# Side-chain requirements of a minibinder against a Clostridium dUTP diphosphatase

Target, dUTP diphosphatase from Clostridium: MLKKDMILKMVEDQVKLDNICWERANLITPPVRNVKLALYVELGELANELNDWKYWKQNKRLNIEKIRGELADCIHFALSNLYLKKNRDWAAIKDLLDSMCGALTHIDYSVFSVLDLLEYCYLSMGVDKYERVLKWLFAIGFLTGMSFDDVVDCYYEKYEINLERQAKNY

Starting binder, 69 residues: SLAAFREAMFADPELLDRMVKDQGGDYFVAAYMQSRAGKLTDDEWQELLAVAPEVDARVEEVREERRRQ

Here is the predicted structure of the unmutated complex.
Amino acid sequence: MLKKDMILKMVEDQVKLDNICWERANLITPPVRNVKLALYVELGELANELNDWKYWKQNKRLNIEKIRGELADCIHFALSNLYLKKNRDWAAIKDLLDSMCGALTHIDYSVFSVLDLLEYCYLSMGVDKYERVLKWLFAIGFLTGMSFDDVVDCYYEKYEINLERQAKNY
Amino acid sequence: SLAAFREAMFADPELLDRMVKDQGGDYFVAAYMQSRAGKLTDDEWQELLAVAPEVDARVEEVREERRRQ
Repeated sequence: MLKKDMILKMVEDQVKLDNICWERANLITPPVRNVKLALYVELGELANELNDWKYWKQNKRLNIEKIRGELADCIHFALSNLYLKKNRDWAAIKDLLDSMCGALTHIDYSVFSVLDLLEYCYLSMGVDKYERVLKWLFAIGFLTGMSFDDVVDCYYEKYEINLERQAKNY
Repeated sequence: SLAAFREAMFADPELLDRMVKDQGGDYFVAAYMQSRAGKLTDDEWQELLAVAPEVDARVEEVREERRRQ
């Protein structure tokens, strides 16, 4: 399966999960402002686990399992913001994902620090470019030792937990 | 310089084609970081980020010109 097709499937699956959550919350329309705020919050939680920017700490040991969890949460909300911003224009979304995967293939992200990538995530949020947020999140995964497939796997690990919570804990 | 690097990237057909394909401003940021081996001061990093939207706009102009041909 091509990388762009894997990410497109992630967007489609996120639509399904979000619809379940919003129906359970009795929401008539998608909570766009809340979904964008949630991504800001999760980016902060990811930054807390990355530790590099905490100039006061002597030892900046990483907890990979916590990073995987926070990265997955960021990806969930980035996917939601993407399709909401594009009003589910699947042709436009596919074009953006193709361009994103081209960048992920051609760019050597080892020249960036984690702080650089976090900063660019926040800047991309400010201009509503959520496919760019997704790209930088994958790059953060790479800098912490994850492959492309590892990032996809961490998303679906969290996806299944979230889906089970909706099915069992009303 | 950043201005000279930008001009060189737009003058090179292969690099321009990559910018058009690979999300313009983001590709430009990455290419400049690579040319500097990631060794930018904080001020240089902020200048680079400020230029990225301008590169995006220029890439979109090229994309539109190519569609009209």

The site was largely helical. The target offered a hydrophobic surface formed by Ile107, Val111, Phe112, Tyr120, Leu123, Val127 and Trp136, together with basic Arg132 and Lys135, acidic Asp116, Glu119 and Glu131, and polar Ser99 and His106. The binder met it mainly with helices 3 and 4 and the loop before helix 3.

All structures and outcomes here were computed and remain unverified by experiment. Each mutant was built from and compared with the reference, the best design up to that point.

1. Asp22 to Thr with Met33 to Pro was strongly disfavored by the calculation. Asp22 had hydrogen-bonded to target His106, and Met33 had rested against target Val111 and Phe112. The mutant could not be placed reliably, perhaps because proline, which lacks a backbone hydrogen-bond donor, disrupted helix 3.

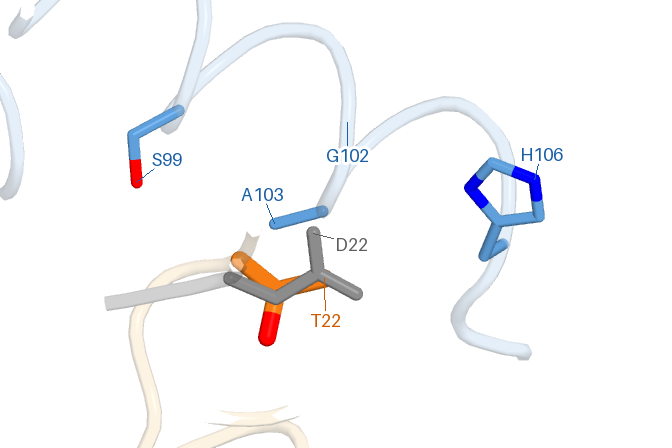
Asp22 to Thr with target Ser99, Gly102, Ala103 and His106; close-ups show the old side chain gray, the new one orange and target residues blue. Dashes in these pictures mark polar contacts in a single prediction; the text goes by what most predictions agree on, which may be fewer bonds.

2. With Gln23 to Asp, Ala30 to Val and Pro53 to Leu, predicted affinity rose, and this mutant became the reference. In the loop, residue 23 exchanged hydrogen bonds to target Ser99 and Lys135 for a salt bridge with Arg132, despite lying near the like-charged Glu131. Val30 in helix 3 kept target Ile107 and traded Phe112 for Trp136. Leu53 in helix 4 reached target Leu123 and Val127, where proline had made no lasting contact. Binder Asp22 and Asp26 also gained hydrogen bonds to target Ser99 and Trp136, respectively. Fuller hydrophobic burial plausibly helped, although no edit was tested alone.

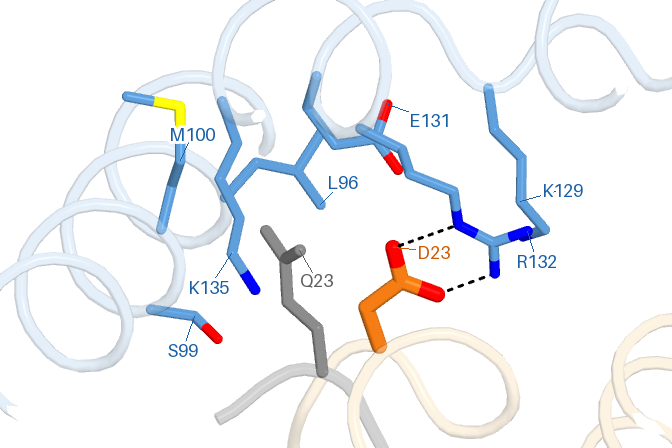
Gln23 to Asp with target Ser99, Met100, Glu131, Arg132 and Lys135.

3. Ala37 to Gly and Arg58 to Gln left predicted affinity essentially unchanged, and the reference was kept. Loop residue 37 only grazed target Val111 in either form, and residue 58 made no persistent contact, suggesting that neither side chain contributed much.

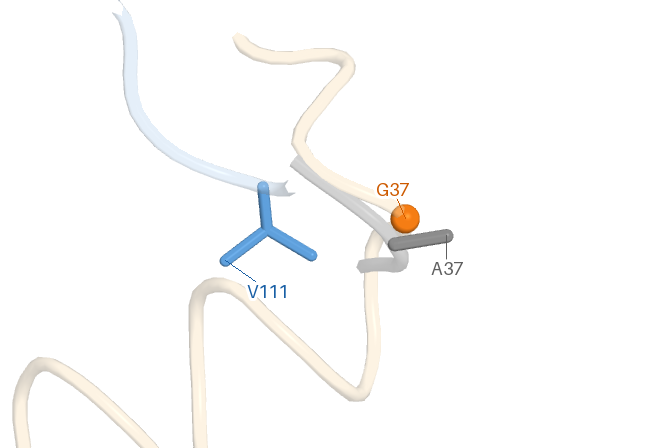
Ala37 to Gly with target Val111.

4. The mutant carrying Asp22 to Leu, Asp23 to His and Gly25 to Ala was expected to be a much weaker binder. No dependable binding arrangement emerged. The edits removed the carboxylates that had engaged target Ser99 and Arg132, which may have left the loop unanchored. Gly25 had only brushed target Tyr120 and Arg132.

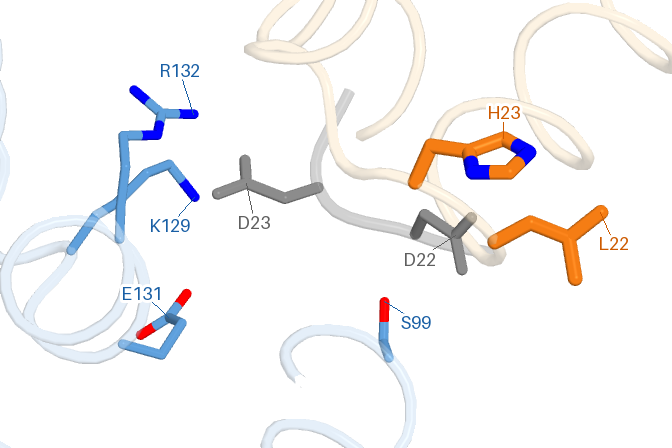
Asp23 to His and Asp22 to Leu, overlaid on the reference pose, with target Ser99, Lys129, Glu131 and Arg132.

5. Phe28 to Ala, Val30 to Ala and Ala50 to Arg made predicted affinity fall sharply. Ala30 returned from target Trp136 to Phe112, and hydrogen bonds from binder Asp22 and Gln46 to target Ser99 and Glu119 disappeared. Residues 28 and 50 had no stable contact with the target before or after, so any effect was presumably indirect, perhaps through the binder's fold.

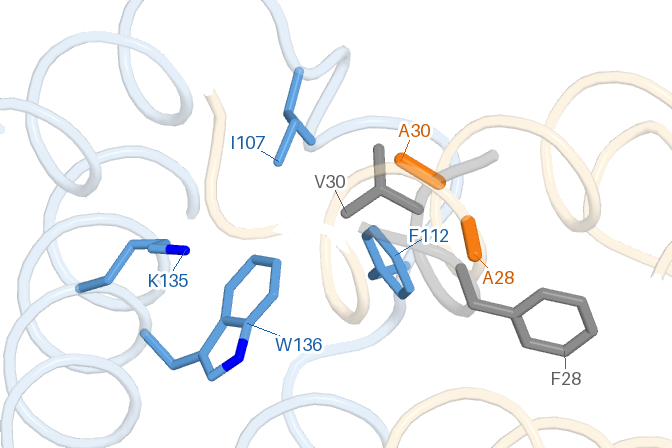
Val30 to Ala and Phe28 to Ala with target Ile107, Phe112, Lys135 and Trp136.

6. Gly25 to Glu, Asp26 to Lys and Trp45 to Lys were together heavily disfavored by the calculation, which found no convincing complex. Asp26 in helix 3 had formed a salt bridge with target Lys135 beside Arg132, where a lysine would probably be repelled. Trp45 in helix 4 had lain against target Phe112 and Asp116 while hydrogen-bonding to Glu119, a dual role suited to an indole ring.

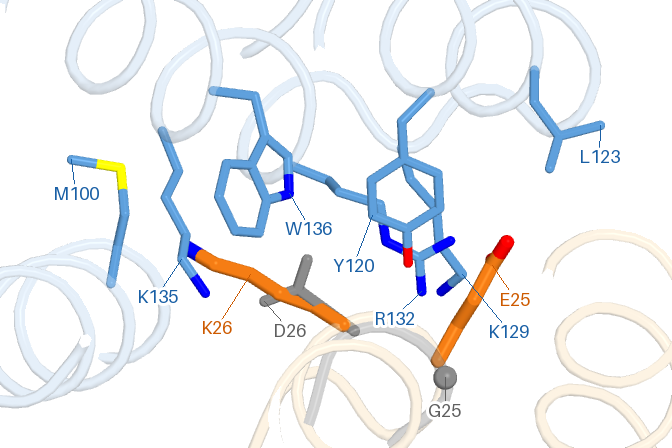
Asp26 to Lys and Gly25 to Glu, overlaid on the reference pose, with target Tyr120, Arg132, Lys135 and Trp136.

7. After Val30 to Leu and Ala37 to Leu, predicted affinity fell steeply. Leu30 retained target Ile107 and Trp136 and added Phe112, while residue 37 still only skimmed target Val111. The contacts did not explain the loss.

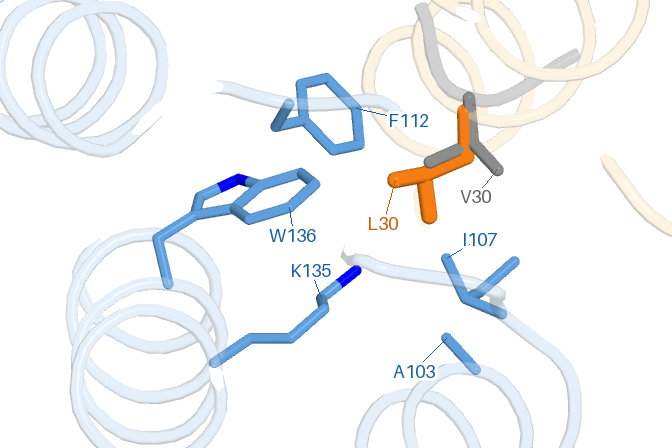
Val30 to Leu with target Ile107, Phe112 and Trp136.

8. Leu49 to Gln with Asp56 to Gln was expected to give a far weaker binder, whose position on the target was uncertain. Along helix 4, Leu49 had covered target Tyr120 and Leu123, and Asp56 had paired with target Arg132. Glutamine, polar but uncharged, probably replaced neither the hydrophobic contact nor the salt bridge.

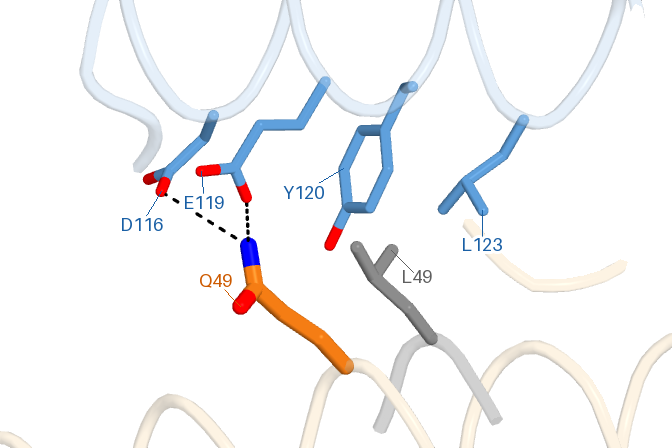
Leu49 to Gln with target Asp116, Glu119, Tyr120 and Leu123.

9. Asp26 to Asn and Gln34 to Leu brought a large fall in predicted affinity. The binder shifted, and Leu34 settled against target Val111, whereas glutamine had made only glancing contacts. Asn26 kept the hydrogen bond to target Trp136 but lost the salt bridge with Lys135. Because asparagine resembles aspartate in shape, this suggested a role for the charge, although Leu34 may have shared responsibility.

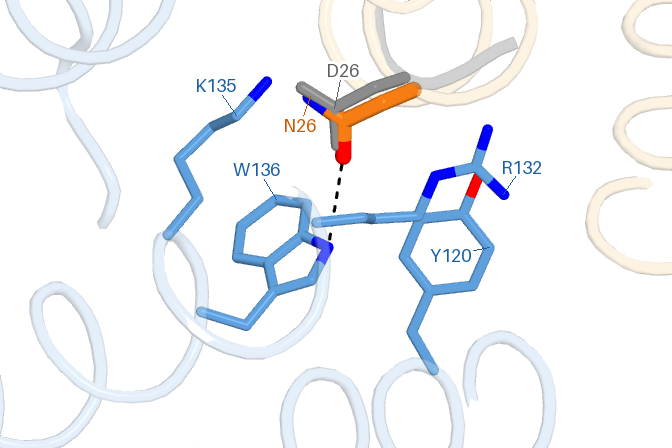
Asp26 to Asn with target Tyr120, Arg132, Lys135 and Trp136.

10. Pairing Asp26 to Ser with Asp56 to Phe was strongly disfavored by the calculation, and no trustworthy placement resulted. The aspartates had formed salt bridges with target Lys135 and Arg132, respectively, so their removal probably weakened attraction to this basic patch.

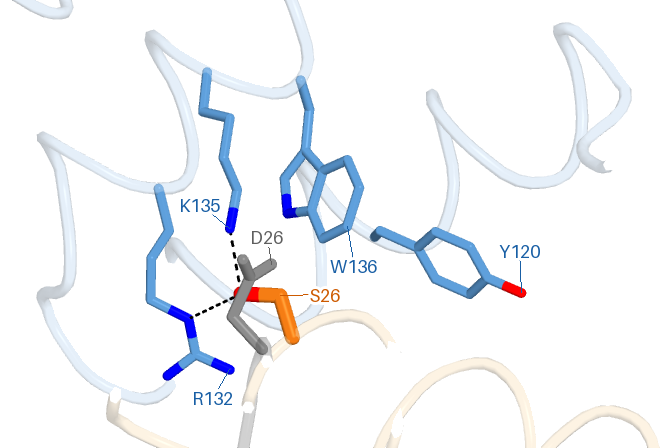
Asp26 to Ser with target Tyr120, Arg132, Lys135 and Trp136.

11. With Val30 to Gln, Met33 to Trp and Leu53 to Phe, a much weaker binder was expected. Gln30 hydrogen-bonded to the backbone of target Asp108 but left Trp136, and Trp33 kept target Val111 but lost Phe112. Phe53 preserved leucine's partners. The binder moved on the site, possibly because the larger side chains kept helix 3 from seating as before.

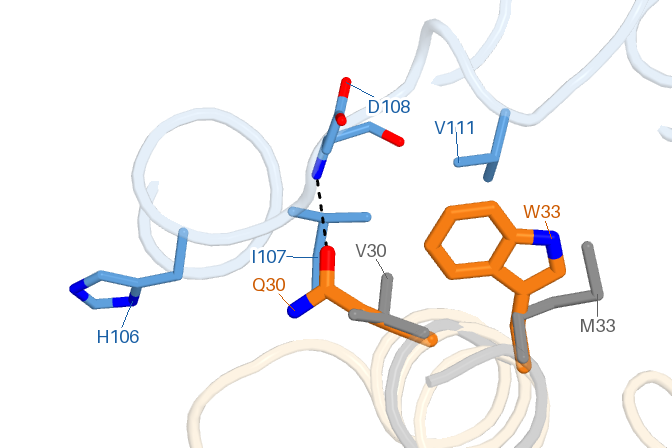
Val30 to Gln and Met33 to Trp, with the reference overlaid on the new pose, beside target His106, Ile107, Asp108 and Val111.

12. For Val30 to Ala with Leu53 to Ala, predicted affinity fell. Ala30 again touched target Phe112 in place of Trp136, and Ala53 no longer reached target Leu123 or Val127. Since binder Asp23 was retained, the result suggested that Val30, Leu53 or both had contributed to the gain in mutant 2.

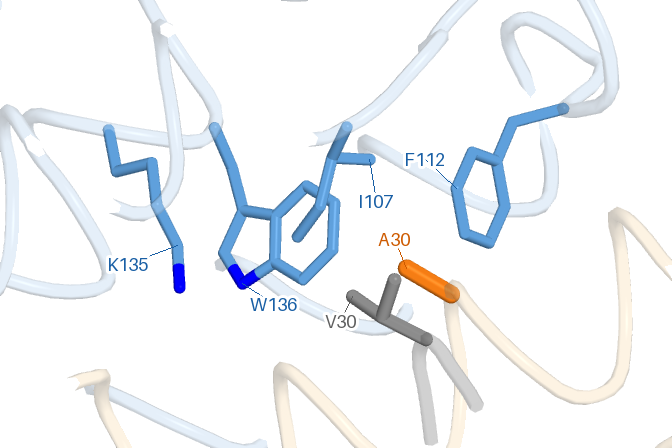
Val30 to Ala with target Ile107, Phe112, Lys135 and Trp136.

13. Met33 to Tyr, Trp45 to His and Leu53 to Trp were jointly disfavored by the calculation by a wide margin, and the binding mode was unresolved. All three original side chains had lain on the target's hydrophobic surface. Histidine offers less nonpolar area than tryptophan, and the bulky rings at 33 and 53 may have fitted poorly.

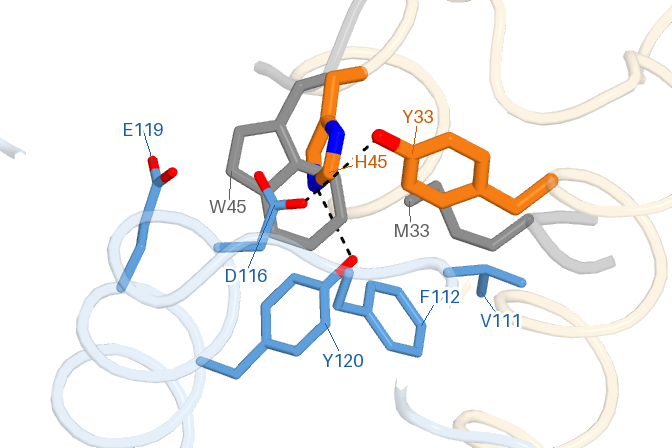
Trp45 to His and Met33 to Tyr with target Val111, Phe112, Asp116 and Glu119.

14. Asp26 to Tyr and Val30 to Glu yielded a mutant expected to bind far more weakly, with no well-defined complex. The edits removed a charge beside target Lys135 and introduced one where valine had met target Ile107 and Trp136, probably mismatching both surfaces.

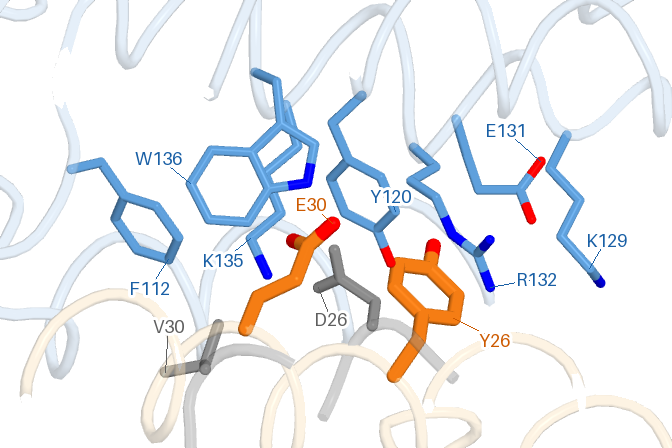
Asp26 to Tyr and Val30 to Glu, overlaid on the reference pose, with target Phe112, Arg132, Lys135 and Trp136.

15. Leu15 to His with Ala52 to Val was favored by the calculation, and both edits entered the reference. Val52 in helix 4 reached target Tyr120, whereas alanine had made no sustained contact. Residue 15 in helix 2 engaged the target in neither form. Added packing against the tyrosine was the simplest explanation, though an indirect effect of His15 could not be excluded.

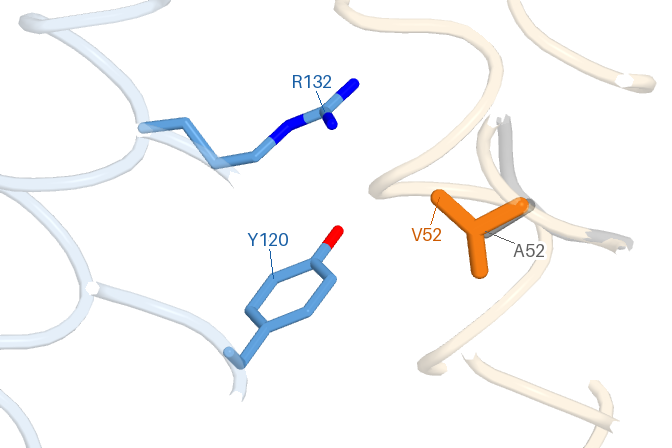
Ala52 to Val with target Tyr120 and Arg132.

16. When Val30 to Ala was combined with Leu49 to Val, predicted affinity fell greatly. Val49 still touched target Tyr120 and Leu123, but target Trp136 lost both its packing with residue 30 and its hydrogen bond to binder Asp26. Binder Val29 also left target Tyr120. The two smaller side chains may have filled the interface less completely.

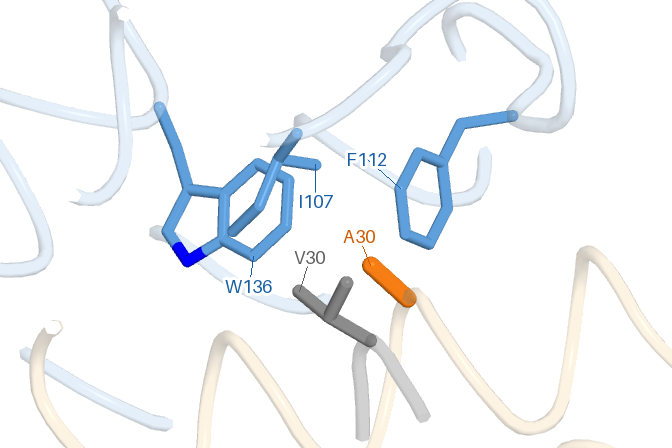
Val30 to Ala with target Ile107, Phe112 and Trp136.

The best design was mutant 15, which carried Leu15 to His, Gln23 to Asp, Ala30 to Val, Ala52 to Val and Pro53 to Leu. Its interface was modelled with confidence, and it was expected to be a much stronger binder than the starting design.

Final sequence: SLAAFREAMFADPEHLDRMVKDDGGDYFVVAYMQSRAGKLTDDEWQELLAVVLEVDARVEEVREERRRQ

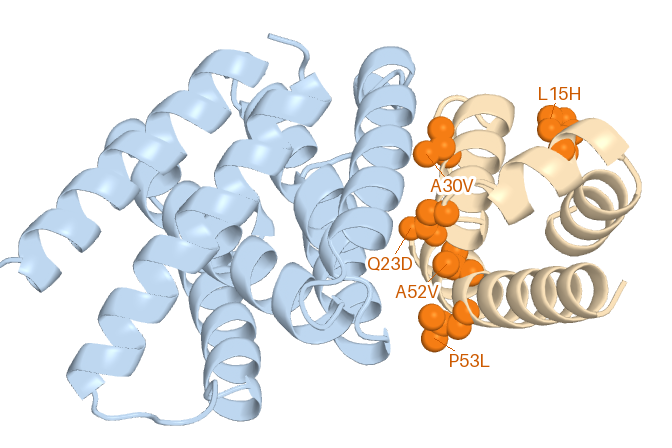
The final complex, with the target pale blue, the binder pale orange and side chains that differ from the start as orange spheres.

Overall, the predictions favored a hydrophobic face bordered by acidic residues. On helix 3, this meant Val29 against target Phe112 and Tyr120, Val30 against target Ile107 and Trp136, and Met33 against target Val111 and Phe112. On helix 4, aliphatic Leu49, Val52 and Leu53 covered the target's Tyr120, Leu123 and Val127, while binder Trp45 lay on target Phe112 and, like binder Gln46, hydrogen-bonded to target Glu119. Binder aspartates at 23, 26 and 56 complemented target Arg132 and Lys135, and another at 22 engaged target Ser99.

The predictions disfavored mutants that removed these acids, replaced Val30 with smaller, larger or polar residues, put proline or an aromatic ring at 33, or replaced Trp45 or Leu49. Because every mutant combined edits, these preferences remained inferences, best supported at the repeatedly varied positions 26 and 30.